Researcher: The target is a DUF695 domain-containing protein from Oxalobacteraceae: MNQENQSLENQWSRFECVANGESSVIGCMFPGEINVDKAAYPNHVFIGYGYGEEDSGRLPNAEEWAKIDSIERTISGDLKKHDLGLLLFTIANDGYYQWNIYSKFGDKTALTLIETFKNSSTVPKIDVFDYSSSFDSNWNAYEPIREIIRKALGKATG

The starting minibinder is: MSDSAKLVLILRRRRDEPVEIVPTGDDVVRVYDDDDELEAVYEIYDAEEHPIGPGLYLLELDLRRR

A model of the two together, with the target as the first chain:
């Protein structure tokens, strides 16, 4: 897939992390330009999807990435359409993919998104999703990731 | 310019125990911009993973820009 220029709403930076022989891919949205009232989206909503086997240590293959991308487009579309929140970062690691959303609601947002995906024409292809939420009005799970991106981009442009 | 940083991730893991991480010279974080161009490489020089709830782990990586 050509990963060149996307729309402003899809501007993402990517990390590749190799630690202890395991690879992770982390995506992080709008690292330098988020102008949003954090108090409007105080709930950290997590949606998880098992693309591969536990303890495999591997990233998704091409077919698995295609499924992940399809789900992700649906999540992003519904968040925008219903003004539910922002998809701020994602993590692929060890057979498991994580969408991390900051939202107006907690578990209700996850359930709404999962139900919308199940009602799409792709329902028979998707088996099980995990979800949870917690209150994080300062965006503490996101800000350390954003800070790495800001430091990296500042040095690259200087 | 030397630049130290800390990457903190909250991970959902399907295993019951945290992983011990002992950084080596091969343990790095590569950062790419939105055009998929490599912007930075950080060496991981210290790492810890701590349980913080059911299936949740806090991963802390101390980074130094290469």
């Amino acid at each position: 897939m050509n990963q060149e220029n996307q729309s402003l709403e899809n501007q993402w930076s990517r990390f590749e992390c190799v630690a202890n022989g395991e690879s992770s891919v982390i995506g992080c949205m709008f690292p330098g330009e988020i102008n949003v009232d954090k108090a409007a989206y105080p709930n950290h909503v997590f949606i998880g999807y098992g693309y591969g086997e536990e303890d495999s240590g591997r990233l998704p293959n091409a077919e698995e990435w295609a499924k992940i991308d399809s789900i992700e487009r649906t999540i992003s579309g519904d968040l925008k359409k219903h003004d539910l929140g922002l998809l701020l970062f994602t993590i692929a690691n060890d057979g498991y993919y994580q969408w991390n959303i900051y939202s107006k609601f907690g578990d209700k947002t996850a359930l709404t998104l999962i139900e919308t995906f199940k009602n799409s024409s792709t329902v028979p292809k998707i088996d099980v999703f995990d979800y949870s939420s917690s209150f994080d009005s300062n965006w503490n799970a996101y800000e350390p990731i954003r800070e790495i991106i800001r430091k990296a981009l500042g040095k690259a442009t200087g | 310019m030397s630049d130290s940083a800390k990457l903190v991730l909250i991970l959902r893991r399907r295993r019951d125990e945290p992983v011990e991480i002992v950084p080596t010279g091969d343990d790095v974080v590569r950062v790419y911009d939105d055009d998929d161009e490599l912007e930075a490489v950080y060496e991981i020089y210290d790492a810890e993973e701590h349980p913080i709830g059911p299936g949740l782990y806090l991963l802390e990586l101390d980074l130094r820009r290469r």

Modeller: All structures and binding changes discussed here are computational predictions, not experimental observations.

Researcher: Is M1S+D35R predicted to strengthen or weaken binding?

Modeller: It is predicted to strengthen it, so this mutant becomes the parent for further edits. At the binder's N-terminus, Met1 has no lasting contact, whereas Ser1 makes a backbone hydrogen bond to target Lys151. Loop position 35 stays unengaged. Elsewhere, binder Ile10 gains a hydrogen bond to target Gln98 and binder Arg13 a salt bridge to target Glu22, while contacts with target Pro144 and Asn20 are lost. Neither edit can be credited alone.

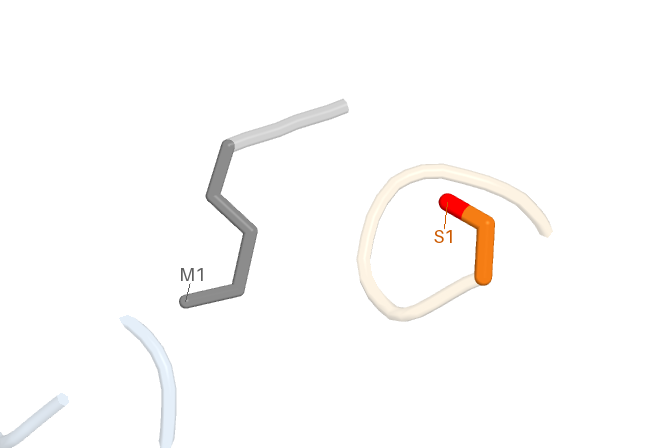
M1S, with the old binder laid onto the new pose and no target residue near enough to draw; close-ups show old side chains gray, new ones orange and target residues blue. Throughout, dashed lines are the polar contacts of just the one model drawn; the discussion ignores those that don't recur across predictions.

Researcher: How does K6R+E39Q compare with the parent?

Modeller: It probably matches the parent, which stays. In the binder's first strand, Arg6 keeps lysine's charge and likewise only grazes target Pro144 and Ile148. In the third strand, neutral Gln39 still rests against target Leu153 and adds Ala152, with no evident benefit.

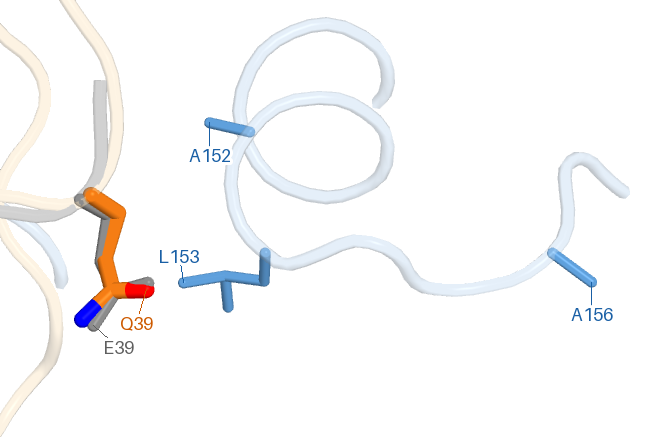
E39Q beside target Ala152, Leu153 and Ala156.

Researcher: Does S4T+R14K outperform the parent at binding?

Modeller: No, they are predicted to perform alike, and the parent stays. Binder Thr4, in the first strand, preserves the backbone hydrogen bond to target Lys151. In the following loop, Lys14 still lies against target Glu54 but lacks arginine's hydrogen bonds to the target backbone at Gly52 and Gly95, suggesting that these are dispensable.

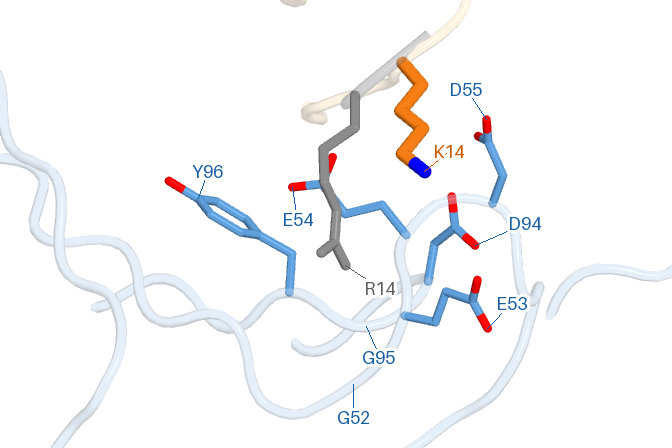
R14K with target residues including Gly52, Glu54 and Gly95.

Researcher: Should R15K+A40V strengthen or weaken binding?

Modeller: It is predicted to weaken it and is set aside. Binder loop residue 15 goes from brushing target Asp55 to forming a salt bridge with it, and third-strand Val40 meets target Ala152 as alanine does. Despite other gains, the binder loses Leu9's packing with target Ile91, Ile10's hydrogen bond to target Gln98 and Arg12's salt bridge to target Asp130. Those losses may outweigh the new charge pair.

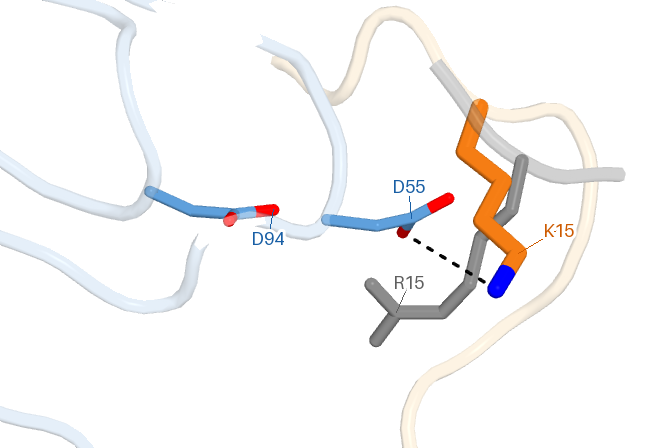
R15K beside target Asp55 and Asp94.

Researcher: Evaluate D33L+D36E against the parent.

Modeller: It probably underperforms by a wide margin, so neither loop edit is kept. In the parent, Asp33 skims target Trp12, Ser13 and Leu153, and Asp36 forms a salt bridge with target Arg14. The mutant cannot be placed reliably on the target, so its contacts are unknown. A hydrophobic leucine might upset the loop, or the longer glutamate might misplace the charge.

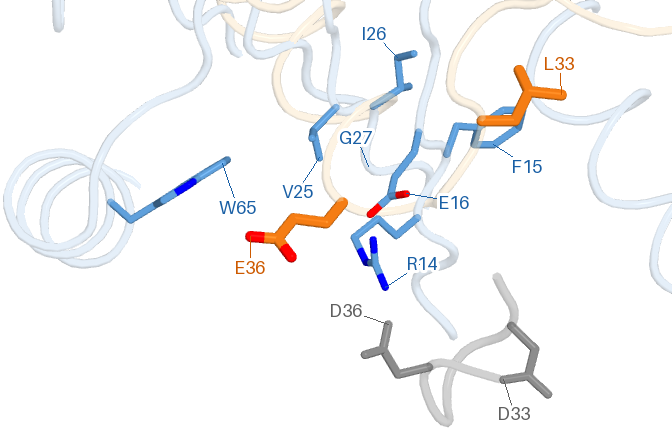
D33L+D36E laid onto the parent's pose, with target residues including Arg14, Phe15 and Glu16.

Researcher: Does S1T+V28L bind better than the parent?

Modeller: No, predicted binding is similar, and the parent stands. Binder Thr1 loses the hydrogen bond to target Lys151. In the second strand, Leu28 keeps valine's backbone pairing with target Val18, but its longer side chain adds no packing.

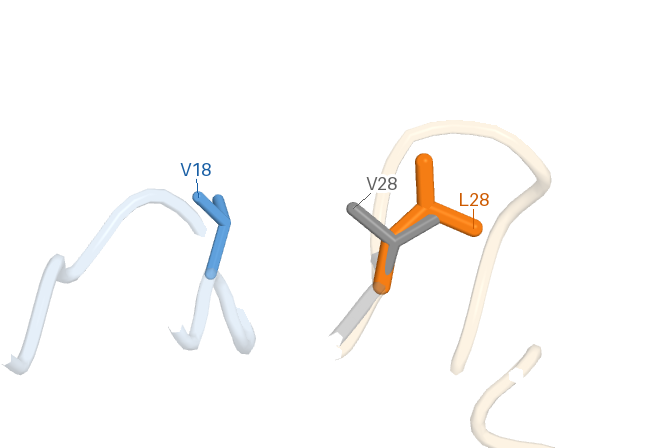
V28L beside target Val18.

Researcher: Is R14K+P51R expected to strengthen or weaken binding?

Modeller: It is expected to strengthen it, and both edits carry forward. Binder Lys14 again stays against target Glu54 while giving up the bonds to Gly52 and Gly95. Position 51, in the binder's third strand, has no stable target contact as proline or arginine. The contacts do not explain this gain.

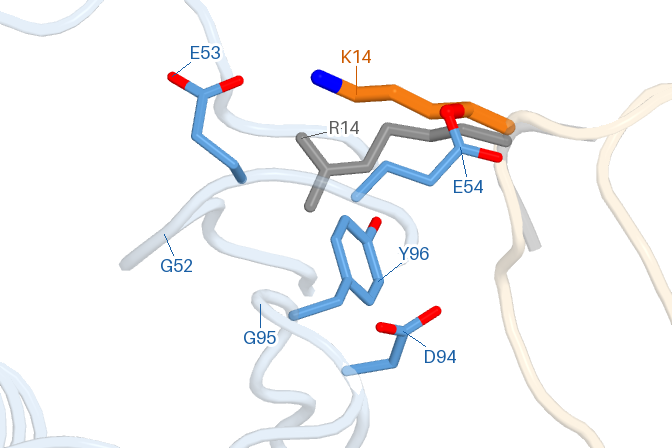
R14K among target residues including Gly52, Glu54 and Gly95.

Researcher: How does D34L+Y42N fare against the new parent?

Modeller: It probably does far worse and is dropped. The parent's loop residue Asp34 rests on target Gln11, and its third-strand Tyr42 lightly contacts target Ile148, Lys151 and Ala152. No trustworthy bound arrangement emerges for the mutant. Replacing a loop aspartate with leucine may again be the trouble, though trading an aromatic ring for asparagine could also destabilize the strand.

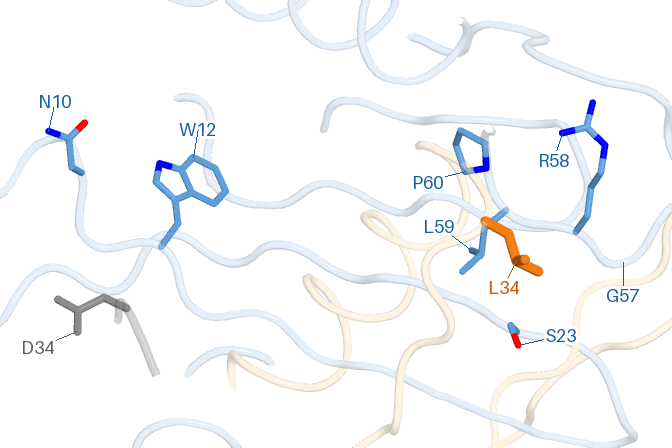
D34L laid onto the parent's pose, with target residues including Asn10, Trp12 and Arg58.

Researcher: Does R12V+R30F outperform the parent?

Modeller: No, they are modelled as comparable, so nothing changes. First-strand Val12 keeps contact with target Tyr96 but lacks arginine's reach to Phe46. Second-strand Phe30 retains the backbone pairing with target Glu16 and adds packing against it. That may offset some losses, which include binder Leu11's contact with target Ile91 and binder Tyr32's hydrogen bond to target Glu16.

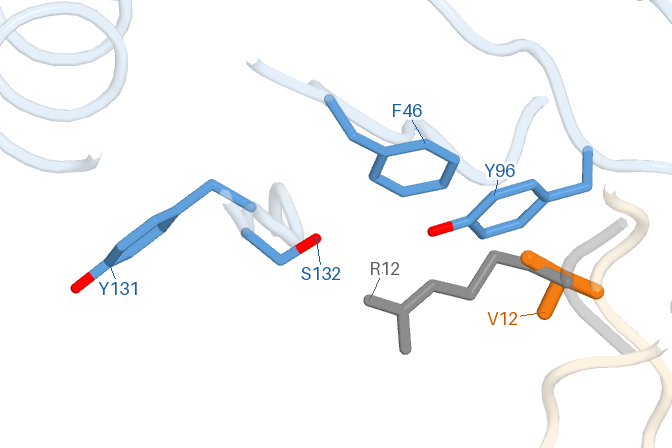
R12V beside target Phe46, Tyr96, Tyr131 and Ser132.

Researcher: Would R13A+R30P strengthen or weaken binding?

Modeller: It is predicted to weaken it and is not kept. Binder loop residue Arg13 forms salt bridges with target Glu22 and Asp94 and a hydrogen bond with Asn93, all of which alanine loses. Binder Pro30 lies against target Glu16 and keeps a backbone bond to it, but proline has no amide hydrogen and generally suits strands poorly. Either edit could be responsible.

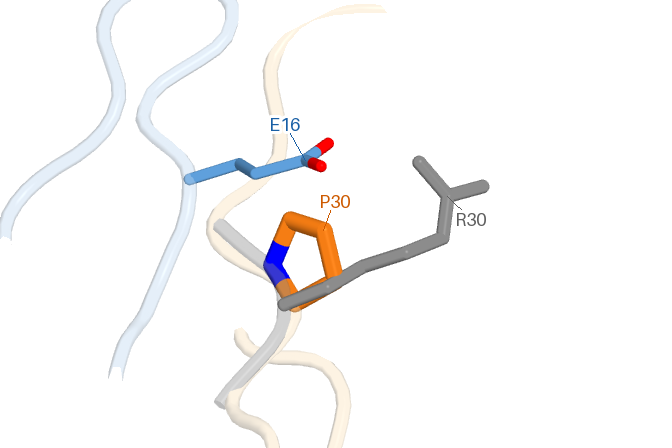
R30P beside target Glu16.

Researcher: Evaluate S4T+V28Y against the parent.

Modeller: It probably outperforms the parent and takes its place. Binder Thr4 keeps serine's backbone bond to target Lys151. Binder Tyr28 maintains the pairing with target Val18 and now packs against it too. Nearby, binder Asp27 also meets that valine, and binder Arg30 gains a salt bridge to target Glu16. The broad ring plausibly helps seat the paired strands, though its effect is not isolated.

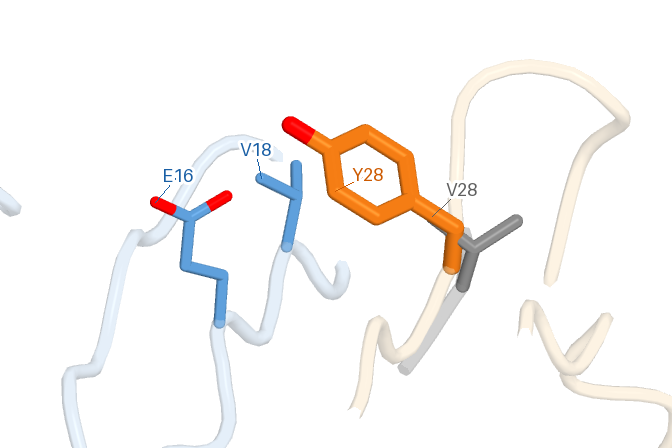
V28Y beside target Glu16 and Val18.

Researcher: Does V8A+D27N outperform this parent?

Modeller: No, it is predicted to underperform and is discarded. First-strand position 8 only grazes target Ile145 with either side chain. In the binder's loop, Asn27 keeps aspartate's hydrogen bond to the backbone of target Asn20 but loses the packing with Val18 and Ala19, which may loosen this end of the pairing.

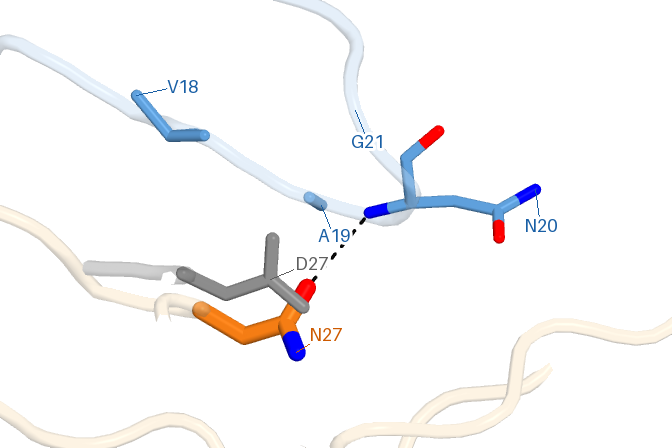
D27N beside target Val18, Ala19, Asn20 and Gly21.

Researcher: Is D27N+Y28V predicted to strengthen or weaken binding?

Modeller: Predicted binding weakens, so the parent stays. Both binder positions keep their hydrogen bonds but stop packing against target Val18, although Asn27 still meets target Ala19. Binder Arg13 also loses its links to target Asn93 and Asp94. New contacts, including binder Leu7 and Leu9 against target Ile145, apparently do not compensate.

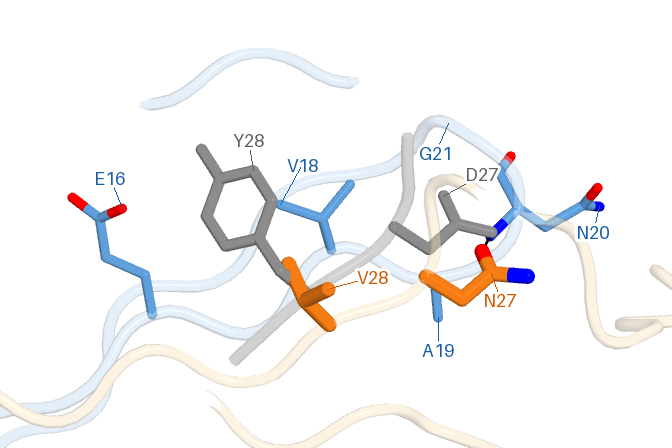
D27N+Y28V with target residues including Val18, Ala19 and Asn20.

Researcher: How does V19Q+D27N compare with the parent?

Modeller: It probably underperforms and is not retained. Binder loop residue 19 loses its faint contact with target Asn20, and binder Asn27 again gives up packing with target Val18 and Ala19. D27N has now accompanied a decline alongside three different edits, suggesting that aspartate matters here, though it is never changed alone.

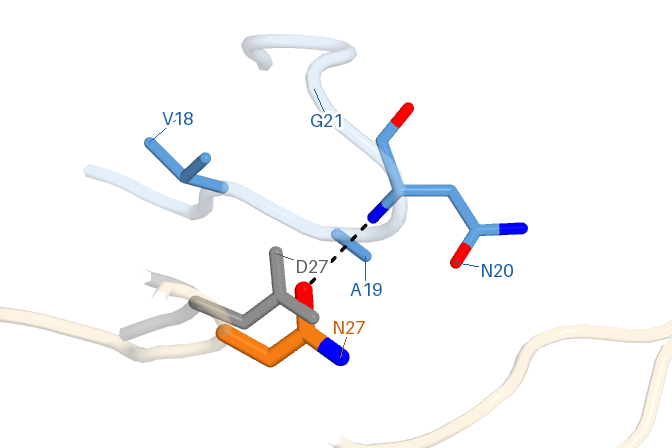
D27N with target Val18, Ala19, Asn20 and Gly21.

Researcher: Does R12N+D26A bind better than the parent?

Modeller: No, expected binding is about equal, and the parent remains. The shorter, neutral Asn12 holds on to target Tyr96 but loses Phe46 and the salt bridge to Asp130, so those contacts seem expendable. Binder loop position 26 stays at the fringe of target Val18.

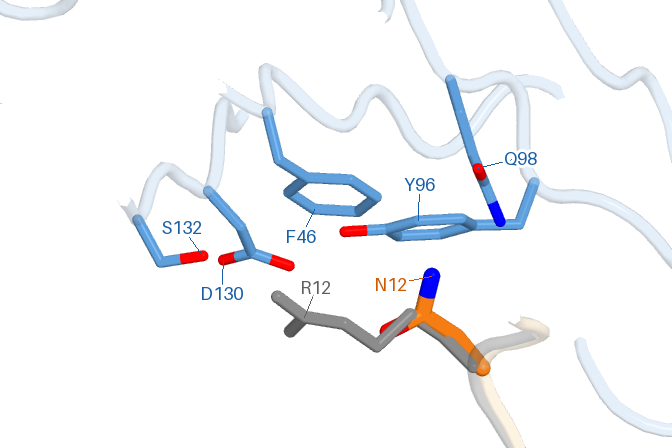
R12N with target residues including Phe46, Tyr96 and Asp130.

Researcher: Should E39A+Y42F strengthen or weaken binding?

Modeller: Neither; predicted binding stays about the same, and the edits are left out. Binder position 39 shifts its contact from target Leu153 to Ala152. Binder Phe42 rests on target Ile148 just as tyrosine does, suggesting that this hydrophobic contact has no need of the hydroxyl.

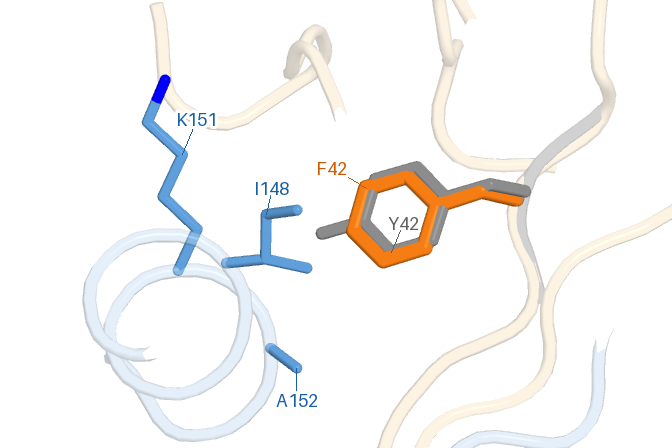
Y42F beside target Ile148, Lys151 and Ala152.

Researcher: Evaluate L9F+Y28R against the parent.

Modeller: It probably underperforms, so the parent is kept. First-strand Phe9 contacts target Ile26 and Ile91 as leucine does, but binder Leu11 loses its contact with target Ile91, perhaps through crowding. Binder Arg28 keeps the backbone pairing with target Val18 without tyrosine's packing. The binder also loses Arg30's salt bridge to target Glu16 and Ser1's bond to target Lys151. The two edits' effects cannot be separated.

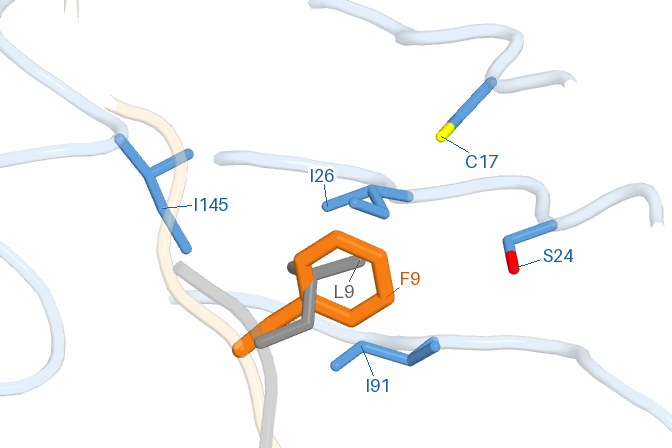
L9F with target residues including Ile26, Ile91 and Ile145.

Researcher: Which design is best overall?

Modeller: The one carrying M1S+S4T+R14K+V28Y+D35R+P51R, which is predicted to bind far better than the start and has a confidently modelled interface: SSDTAKLVLILRRKRDEPVEIVPTGDDYVRVYDDRDELEAVYEIYDAEEHRIGPGLYLLELDLRRR

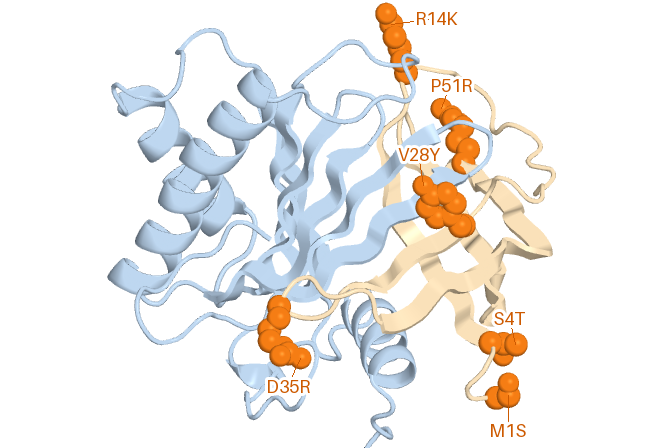
The final complex, with the target pale blue, the binder pale orange and side chains that differ from the start as orange spheres.

Researcher: What does this target want from a binder?

Modeller: The predictions favor a strand whose positions 28, 30 and 32 pair with the backbone of target Val18, Glu16 and Arg14. Tyrosine at binder position 28 adds packing that valine, leucine and arginine do not, and aspartate appears preferable at 27.

Hydrophobic side chains support that pairing: binder Leu9 and Leu11 at target Ile91, binder Val31 at target Phe15 and Ile149, and binder Leu7 and an aromatic residue 42 at target Ile148. Charges complement them, with binder Arg13 reaching target Glu22 and Asp94, and binder Asp36 reaching target Arg14. Binder positions 6, 12 and 39 seem more tolerant.

The predictions argue against D27N and, most sharply, against the pairs that put leucine at binder position 33 or 34. R13A+R30P, R15K+A40V and L9F+Y28R are also best avoided, though which edit in each pair does the damage remains uncertain.